The target is a DUF3783 domain-containing protein from Roseburia.

Target sequence: MEKLLVFHLDDNNLKKLKQITGALKVRVEEVPSSDYLKPLEMIANKTASPLIQPFSGKVPAESLIVFCDFTEKKMDKLLASLRRDQVVIDYKAVLTPTNRKWNVMRMYLEMQAEKAAYQKNKA

Starting binder sequence: MSLREKLKQKSPVINGEDGDTPEAQDELFLLMFRLRKAVRAGRLEEFKRRERAAAKTERQAERFRYVMEQMLEAFILEYLLKKEAA

In silico complex, binder last:
Amino acid sequence: MEKLLVFHLDDNNLKKLKQITGALKVRVEEVPSSDYLKPLEMIANKTASPLIQPFSGKVPAESLIVFCDFTEKKMDKLLASLRRDQVVIDYKAVLTPTNRKWNVMRMYLEMQAEKAAYQKNKA
Amino acid sequence: MSLREKLKQKSPVINGEDGDTPEAQDELFLLMFRLRKAVRAGRLEEFKRRERAAAKTERQAERFRYVMEQMLEAFILEYLLKKEAA
């Protein structure tokens, strides 16, 4: 079943997102910032992490969603609905064999680097 | 730098923000998703043929070039590493 991990999304956009995902029967998991040192796979699988310290640092300003186990068709429908309802999300990613091993803070750094690299290649 | 270090440096994540319209950002996101799927299915040549033919605008052609130049190697390595783990 499709799951969407949601990180640092404001209440207005989160409300719209929940309406859209509810209509598409997509599970939403809001990830508290205290979990930001946990690998994405542990978050997605709800794996206990007793040895991982809670994150207490500064939360990144950007919002992030991570698509878990989506088909292309449902992903396209979700993205179209986000555009229709003007839902603003800074970063979108798919859970992959590579990034599932990263904690959330590393994920944010990699997204920031990818955006910078993409903009440099276009310039 | 080793191949594994290059893979770690080249994140295979999909970044949806680039200053273009939301539609343009989503097109890039979906293109990268389709490429990853094609690599895993062993259908890269079919993907190339279909996506090259479907690129009707300069923006679409540029996106295809970007993905083939910057992301393909990372997705291939990702698949090979997952296959070894299985």

All structures and effects described here are predictions from a structural model, and none has been verified by measurement.

The first step makes two substitutions in the binder, Glu17Ser in a loop and Met71Lys in helix 4. Glu17 has no lasting contact with the target, and Met71 only grazes target Glu114. As long as both substitutions are included, the binder is predicted to outbind the starting design, and this variant becomes the parent, the design on which further changes are made. Ser17 lies against target Tyr91, and Lys71 forms a salt bridge with Glu114. The binder loop also gains backbone hydrogen bonds, from Ile14 to target Val94 and from Gly16 to target Lys92. Both the charge pair and the better-seated loop may contribute, but the two substitutions cannot be judged separately.

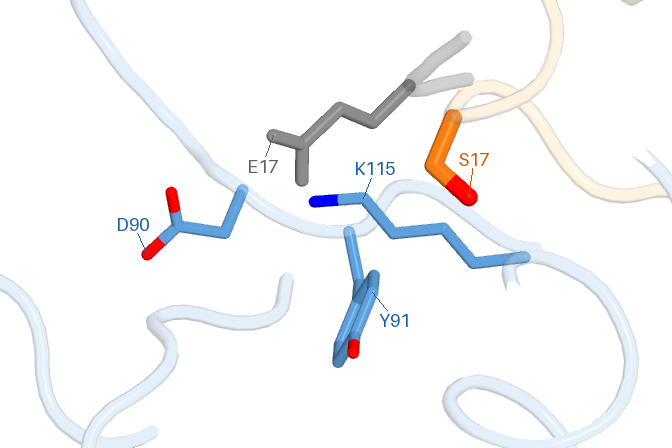
Glu17Ser beside target Asp90, Tyr91 and Lys115, with the old side chain in gray, the new one in orange and target residues in blue. In every panel, a dashed line is a polar contact in that particular model; a bond that most other predictions lack is treated as absent in the text.

The second step combines Glu23Arg and Leu30Met in binder helix 2. Glu23 rests against target Arg83, and Leu30 against target Met75, Asp76 and Leu79. After these substitutions, the binder is expected to show parity in affinity with the parent, which is retained. Arg23 puts a positive charge near that of Arg83, while Met30 keeps Met75 and Leu79 and trades Asp76 for target Glu72. Either both changes are tolerated or their effects cancel.

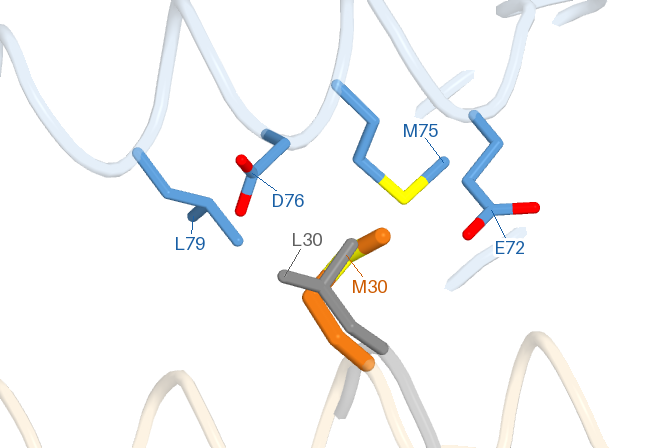
Leu30Met among target Glu72, Met75, Asp76 and Leu79.

Also in helix 2, Asp26Val replaces a binder residue that touches target Leu79 and forms a salt bridge with target Arg83. With Asp26Val, the binder is predicted to bind far less avidly, and the substitution is dropped. The model cannot place this variant reliably on the target, so there are no new contacts to examine. Valine cannot pair with arginine, and its branched side chain is a poor fit for helices; either drawback could underlie the loss.

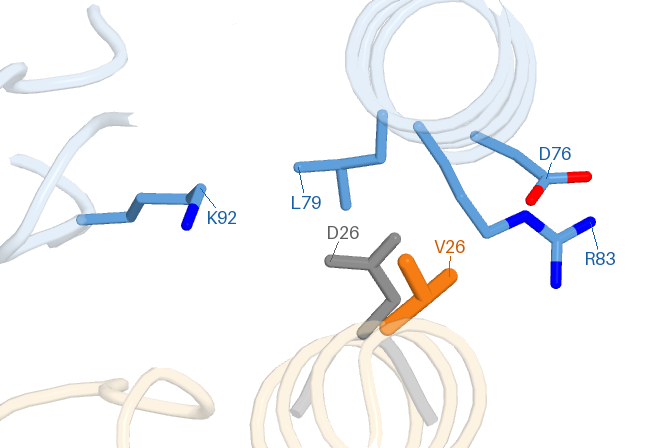
Asp26Val with target Asp76, Leu79, Arg83 and Lys92.

The fourth step pairs Asp20Asn in the binder loop with Arg34Ala in helix 2. Asp20 forms a salt bridge with target Lys122, and Arg34 forms one with target Glu72. As long as this pair is included, the binder is expected to underperform the parent by a wide margin, so the parent stands. Again no dependable bound arrangement emerges. Removing the complementary charges is the likely cause, although this step cannot show which matters more.

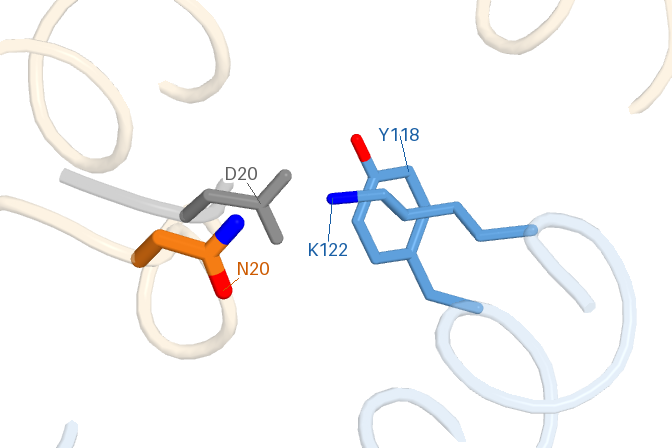
Asp20Asn near target Tyr118 and Lys122.

In binder helix 4, Tyr66Ile alters a residue that leans on target Tyr118. After Tyr66Ile, the binder shows a loss in computed affinity relative to the parent, and tyrosine stays. Ile66 still reaches Tyr118, but the loop's backbone hydrogen bonds to target Val94 and Lys92 disappear, as does the contact of binder Asn15 with target Glu114. The longer aromatic side chain may help hold the binder in an orientation that suits the loop.

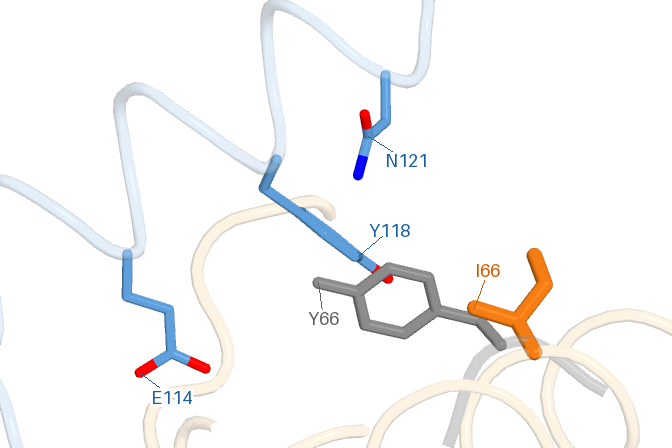
Tyr66Ile with target Glu114, Tyr118 and Asn121.

The sixth step, Asp18Leu, returns to the binder loop, where Asp18 touches target Tyr118 and lies close to the likewise negative target Glu114. With Asp18Leu, the binder is predicted to bind far more avidly, and it becomes the parent. Leu18 nestles against target Glu114, Lys115 and Tyr118. Along the loop, Pro12 now meets target Trp102, Val13 meets target Met107, and Ser17 hydrogen-bonds to the backbone of target Lys92. Leucine probably both relieves a repulsion and covers a nonpolar surface, since even glutamate and lysine offer hydrocarbon stems beneath their charged tips.

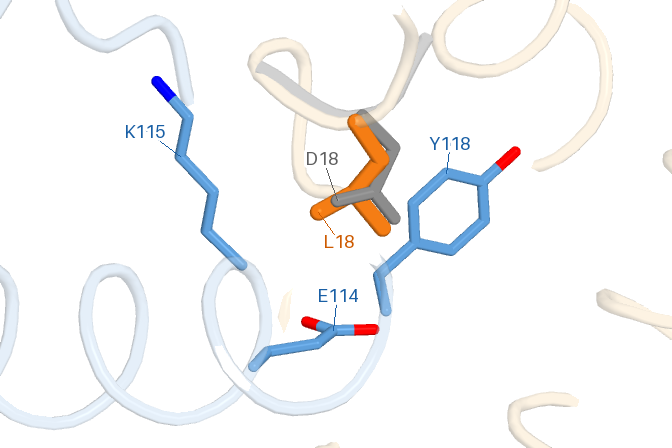
Asp18Leu facing target Glu114, Lys115 and Tyr118.

Next comes Arg36Tyr in binder helix 2, where the arginine lies against target Thr96. After Arg36Tyr, the binder shows a gain in predicted affinity over the parent, and the substitution is carried forward. Tyr36 touches the same threonine, which binder Ile14 now reaches as well. A rigid ring may enclose the threonine better than a flexible, charged chain does.

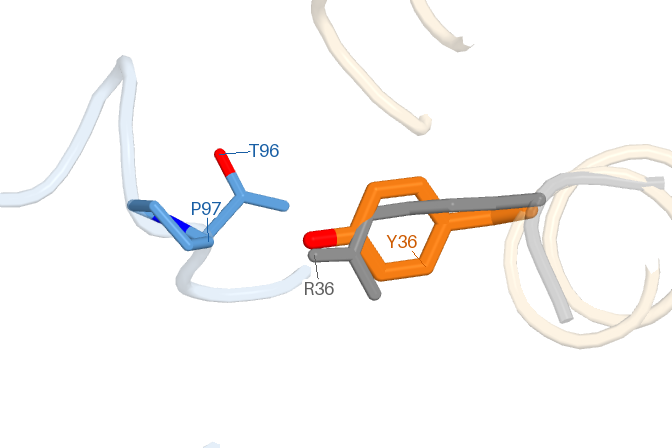
Arg36Tyr beside target Thr96 and Pro97.

The eighth step is Gly16Asp, at a binder loop residue whose backbone hydrogen-bonds to that of target Lys92. After this substitution, the modelled affinity falls below that of the parent, and glycine is kept. Asp16 preserves the backbone bond, adds a salt bridge with Lys92 and touches target Tyr91, yet binder Ile14 loses its backbone bond to target Val94 and its contact with target Thr96. Glycine permits conformations that other residues resist, so a side chain here may distort the loop at a cost the new contacts do not repay.

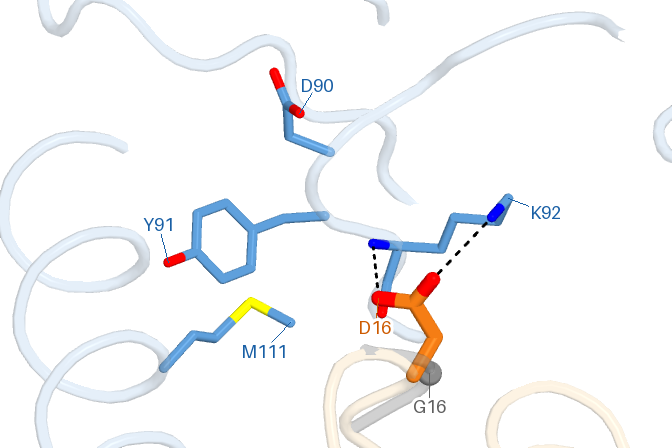
Gly16Asp among target Asp90, Tyr91, Lys92 and Met111.

Ile76Arg changes a residue of binder helix 4 that makes no persistent contact with the target. With Ile76Arg, the model suggests, the binder may well bind just as before, and the parent is unchanged. The arginine finds no partner on the target either, as befits a position outside the interface.

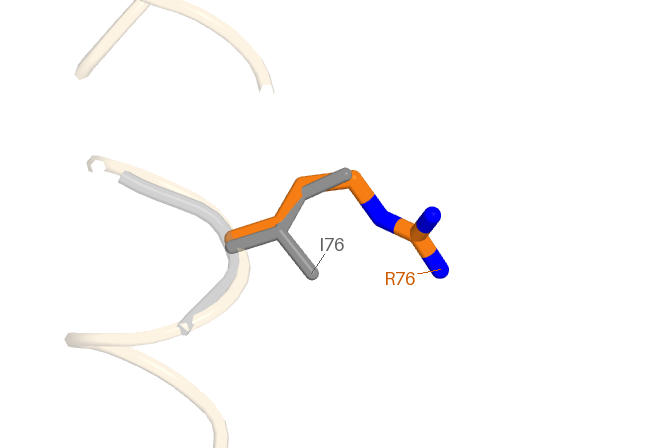
Ile76Arg, with no target residue near enough to be drawn.

The tenth step, Phe33Tyr, adds a hydroxyl to a ring in binder helix 2 that sits among target Thr71, Glu72, Met75 and Val94. As long as Phe33Tyr is included, the binder is expected to track the parent closely, and the substitution is not adopted. Tyr33 keeps all but the Thr71 contact and hydrogen-bonds to the backbone of target Phe70. The shared ring probably does most of the work, with the new bond perhaps only offsetting the cost of taking a hydroxyl out of water.

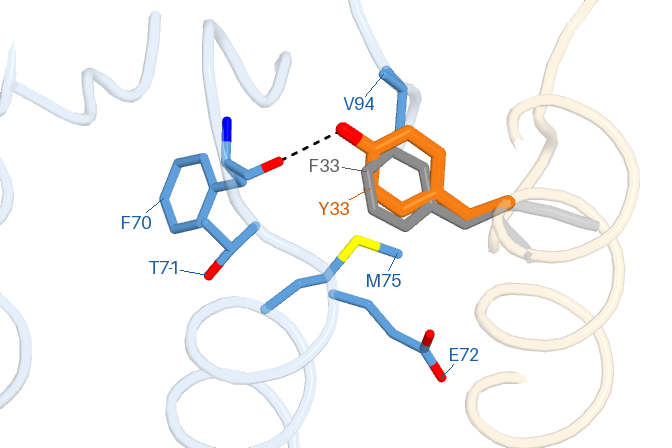
Phe33Tyr with target Phe70, Thr71, Glu72, Met75 and Val94.

Ser17Gly in the binder loop is then combined with Lys82Glu in helix 4. Ser17 touches target Tyr91 and hydrogen-bonds to the target backbone at Asp90 and Lys92, while Lys82 merely brushes target Pro97. After both substitutions, the binder shows parity in computed affinity with the parent, and neither is kept. Gly17 makes only glancing contacts, whereas Glu82 settles against Pro97. The serine's bonds may be dispensable, or Glu82 may compensate. Binder Ile14 also loses its backbone bond to target Val94, as it does in the second step, so that loss alone need not lower predicted affinity.

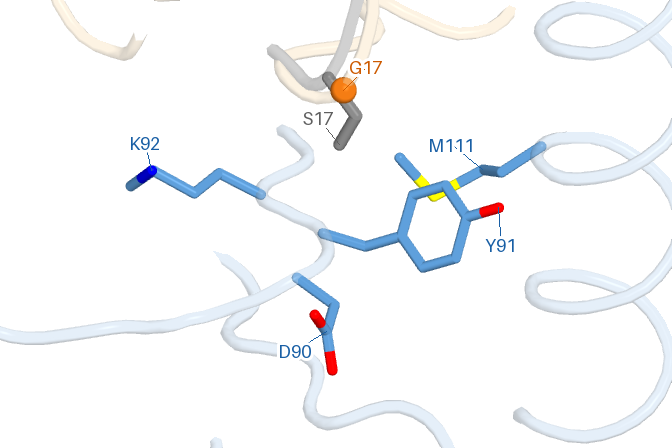
Ser17Gly near target Asp90, Tyr91, Lys92 and Met111.

The twelfth step, Leu18Gly, removes the binder side chain that covers target Glu114, Lys115 and Tyr118. With Leu18Gly, the binder is predicted to bind far less avidly, and leucine remains. Gly18 scarcely reaches the target, and the contacts of binder Pro12 with target Trp102 and binder Val13 with target Met107 are lost. Because glycine is also uncharged, the result suggests that leucine supplies useful nonpolar bulk beyond removing the aspartate's charge.

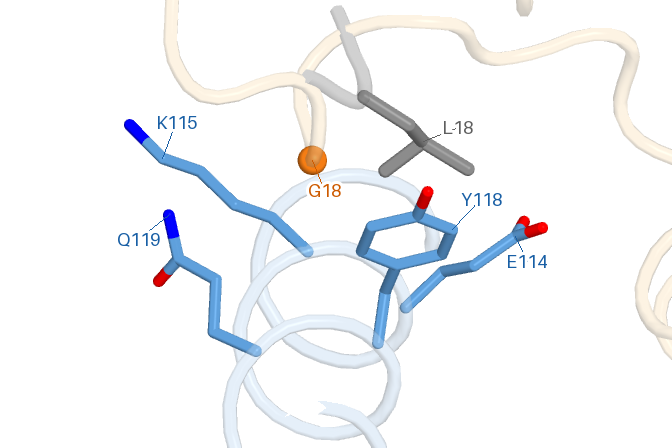
Leu18Gly with target Glu114, Lys115, Tyr118 and Gln119.

Arg4Phe lies in binder helix 1, where the arginine has no regular partner on the target. As long as Arg4Phe is included, predicted binding stays close to that of the parent, which is retained. Phe4 does not engage the target either, so its added nonpolar surface presumably goes unused.

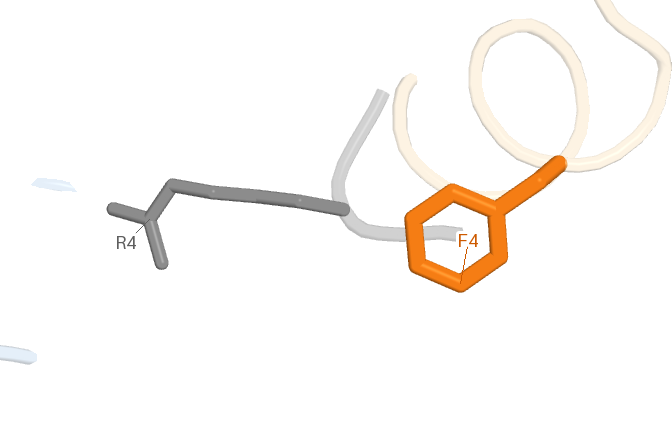
Arg4Phe, with the old binder laid onto the new pose and no target residue near enough to be drawn.

The fourteenth step, Leu18Tyr, again replaces the binder leucine that meets target Glu114, Lys115 and Tyr118. After Leu18Tyr, the binder shows a loss in predicted affinity relative to the parent, and the variant is set aside. Tyr18 still touches Glu114 and Tyr118 and hydrogen-bonds to the former, but gives up Lys115. Binder Leu28 parts from target Tyr118, Pro12 parts from target Trp102, and Ser17 loses its bond to target Lys92. The large, flat ring probably fits less snugly and displaces its neighbors.

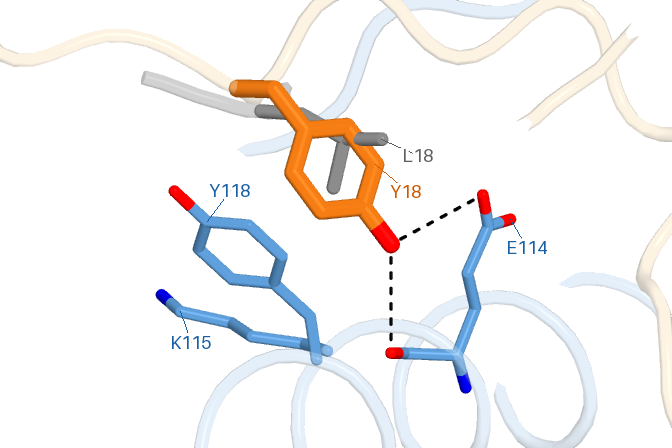
Leu18Tyr facing target Glu114, Lys115 and Tyr118.

Gln9Lys adds a charge in binder helix 1, where the glutamine makes no sustained target contact. With Gln9Lys, the modelled binder may well bind just as before, and the parent is kept. Lys9 forms a salt bridge with target Glu110 but also approaches target Arg106, so attraction and repulsion plausibly balance.

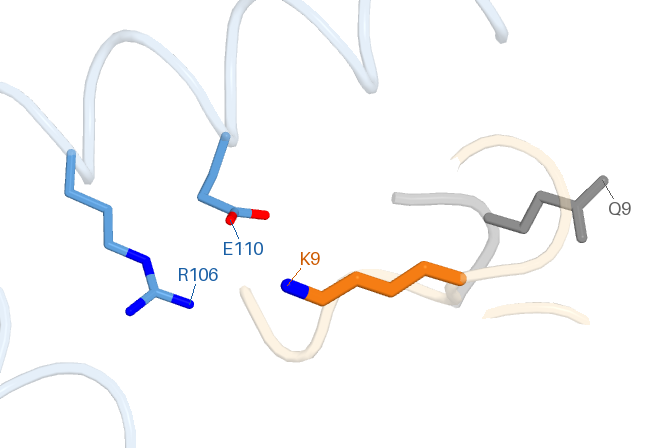
Gln9Lys near target Arg106 and Glu110.

The sixteenth step joins Asp20Glu in the binder loop to Phe33Tyr in helix 2. Asp20 pairs with target Lys122, and Phe33 contacts target Thr71, Glu72, Met75 and Val94. As long as both are included, the binder is expected to track the parent closely, and neither is adopted. Tyr33 behaves as it does alone, while Glu20 has no steady hold on the target. The Lys122 salt bridge thus appears dispensable here. This makes Arg34Ala the likelier cause of the loss in the fourth step, although that step has a different parent and a different replacement for Asp20.

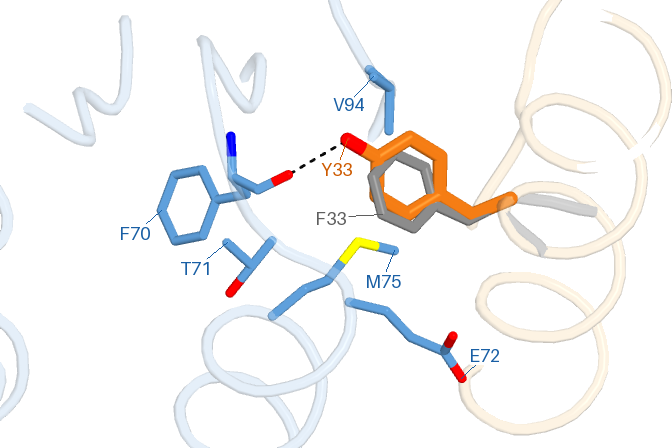
Phe33Tyr in the double variant, with target Phe70, Thr71, Glu72, Met75 and Val94.

The best design of the series is the parent established in the seventh step, which carries Glu17Ser, Asp18Leu, Arg36Tyr and Met71Lys. It is predicted to bind far better than the starting design, and its interface is modelled with confidence.

Final binder sequence: MSLREKLKQKSPVINGSLGDTPEAQDELFLLMFRLYKAVRAGRLEEFKRRERAAAKTERQAERFRYVMEQKLEAFILEYLLKKEAA

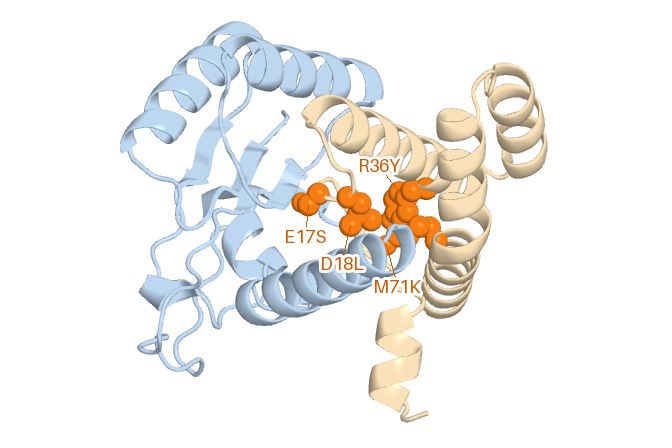
The whole final complex, with the target in pale blue, the binder in pale orange and the side chains that differ from the start as orange spheres.

Against this target, the predictions favor a binder loop that hydrogen-bonds along the target strand at Lys92 and Val94, with glycine at binder position 16. The clearest preference is at binder position 18, where a medium-sized aliphatic side chain suits target Glu114, Lys115 and Tyr118: leucine ranks above tyrosine and far above aspartate or glycine.

In binder helix 2, the predictions favor Asp26 opposite target Arg83, probably Arg34 opposite target Glu72, phenylalanine or tyrosine at position 33, and tyrosine at position 36 against target Thr96. Binder Phe29 and Leu30 cover the nonpolar patch around target Met75 and Leu79, although position 29 is never varied. In helix 4, Tyr66 is preferred beside target Tyr118, and Lys71, tested only together with Ser17, complements target Glu114.

The changes the predictions disfavor are stripping the charges from the salt bridges of helix 2, placing aspartate at binder position 16 or 18, making position 18 much smaller or larger than leucine, and exchanging the ring at position 66 for isoleucine. Substitutions away from the interface bring no predicted benefit, and an added hydrogen bond or salt bridge is unlikely to help if it unsettles the loop or brings like charges together.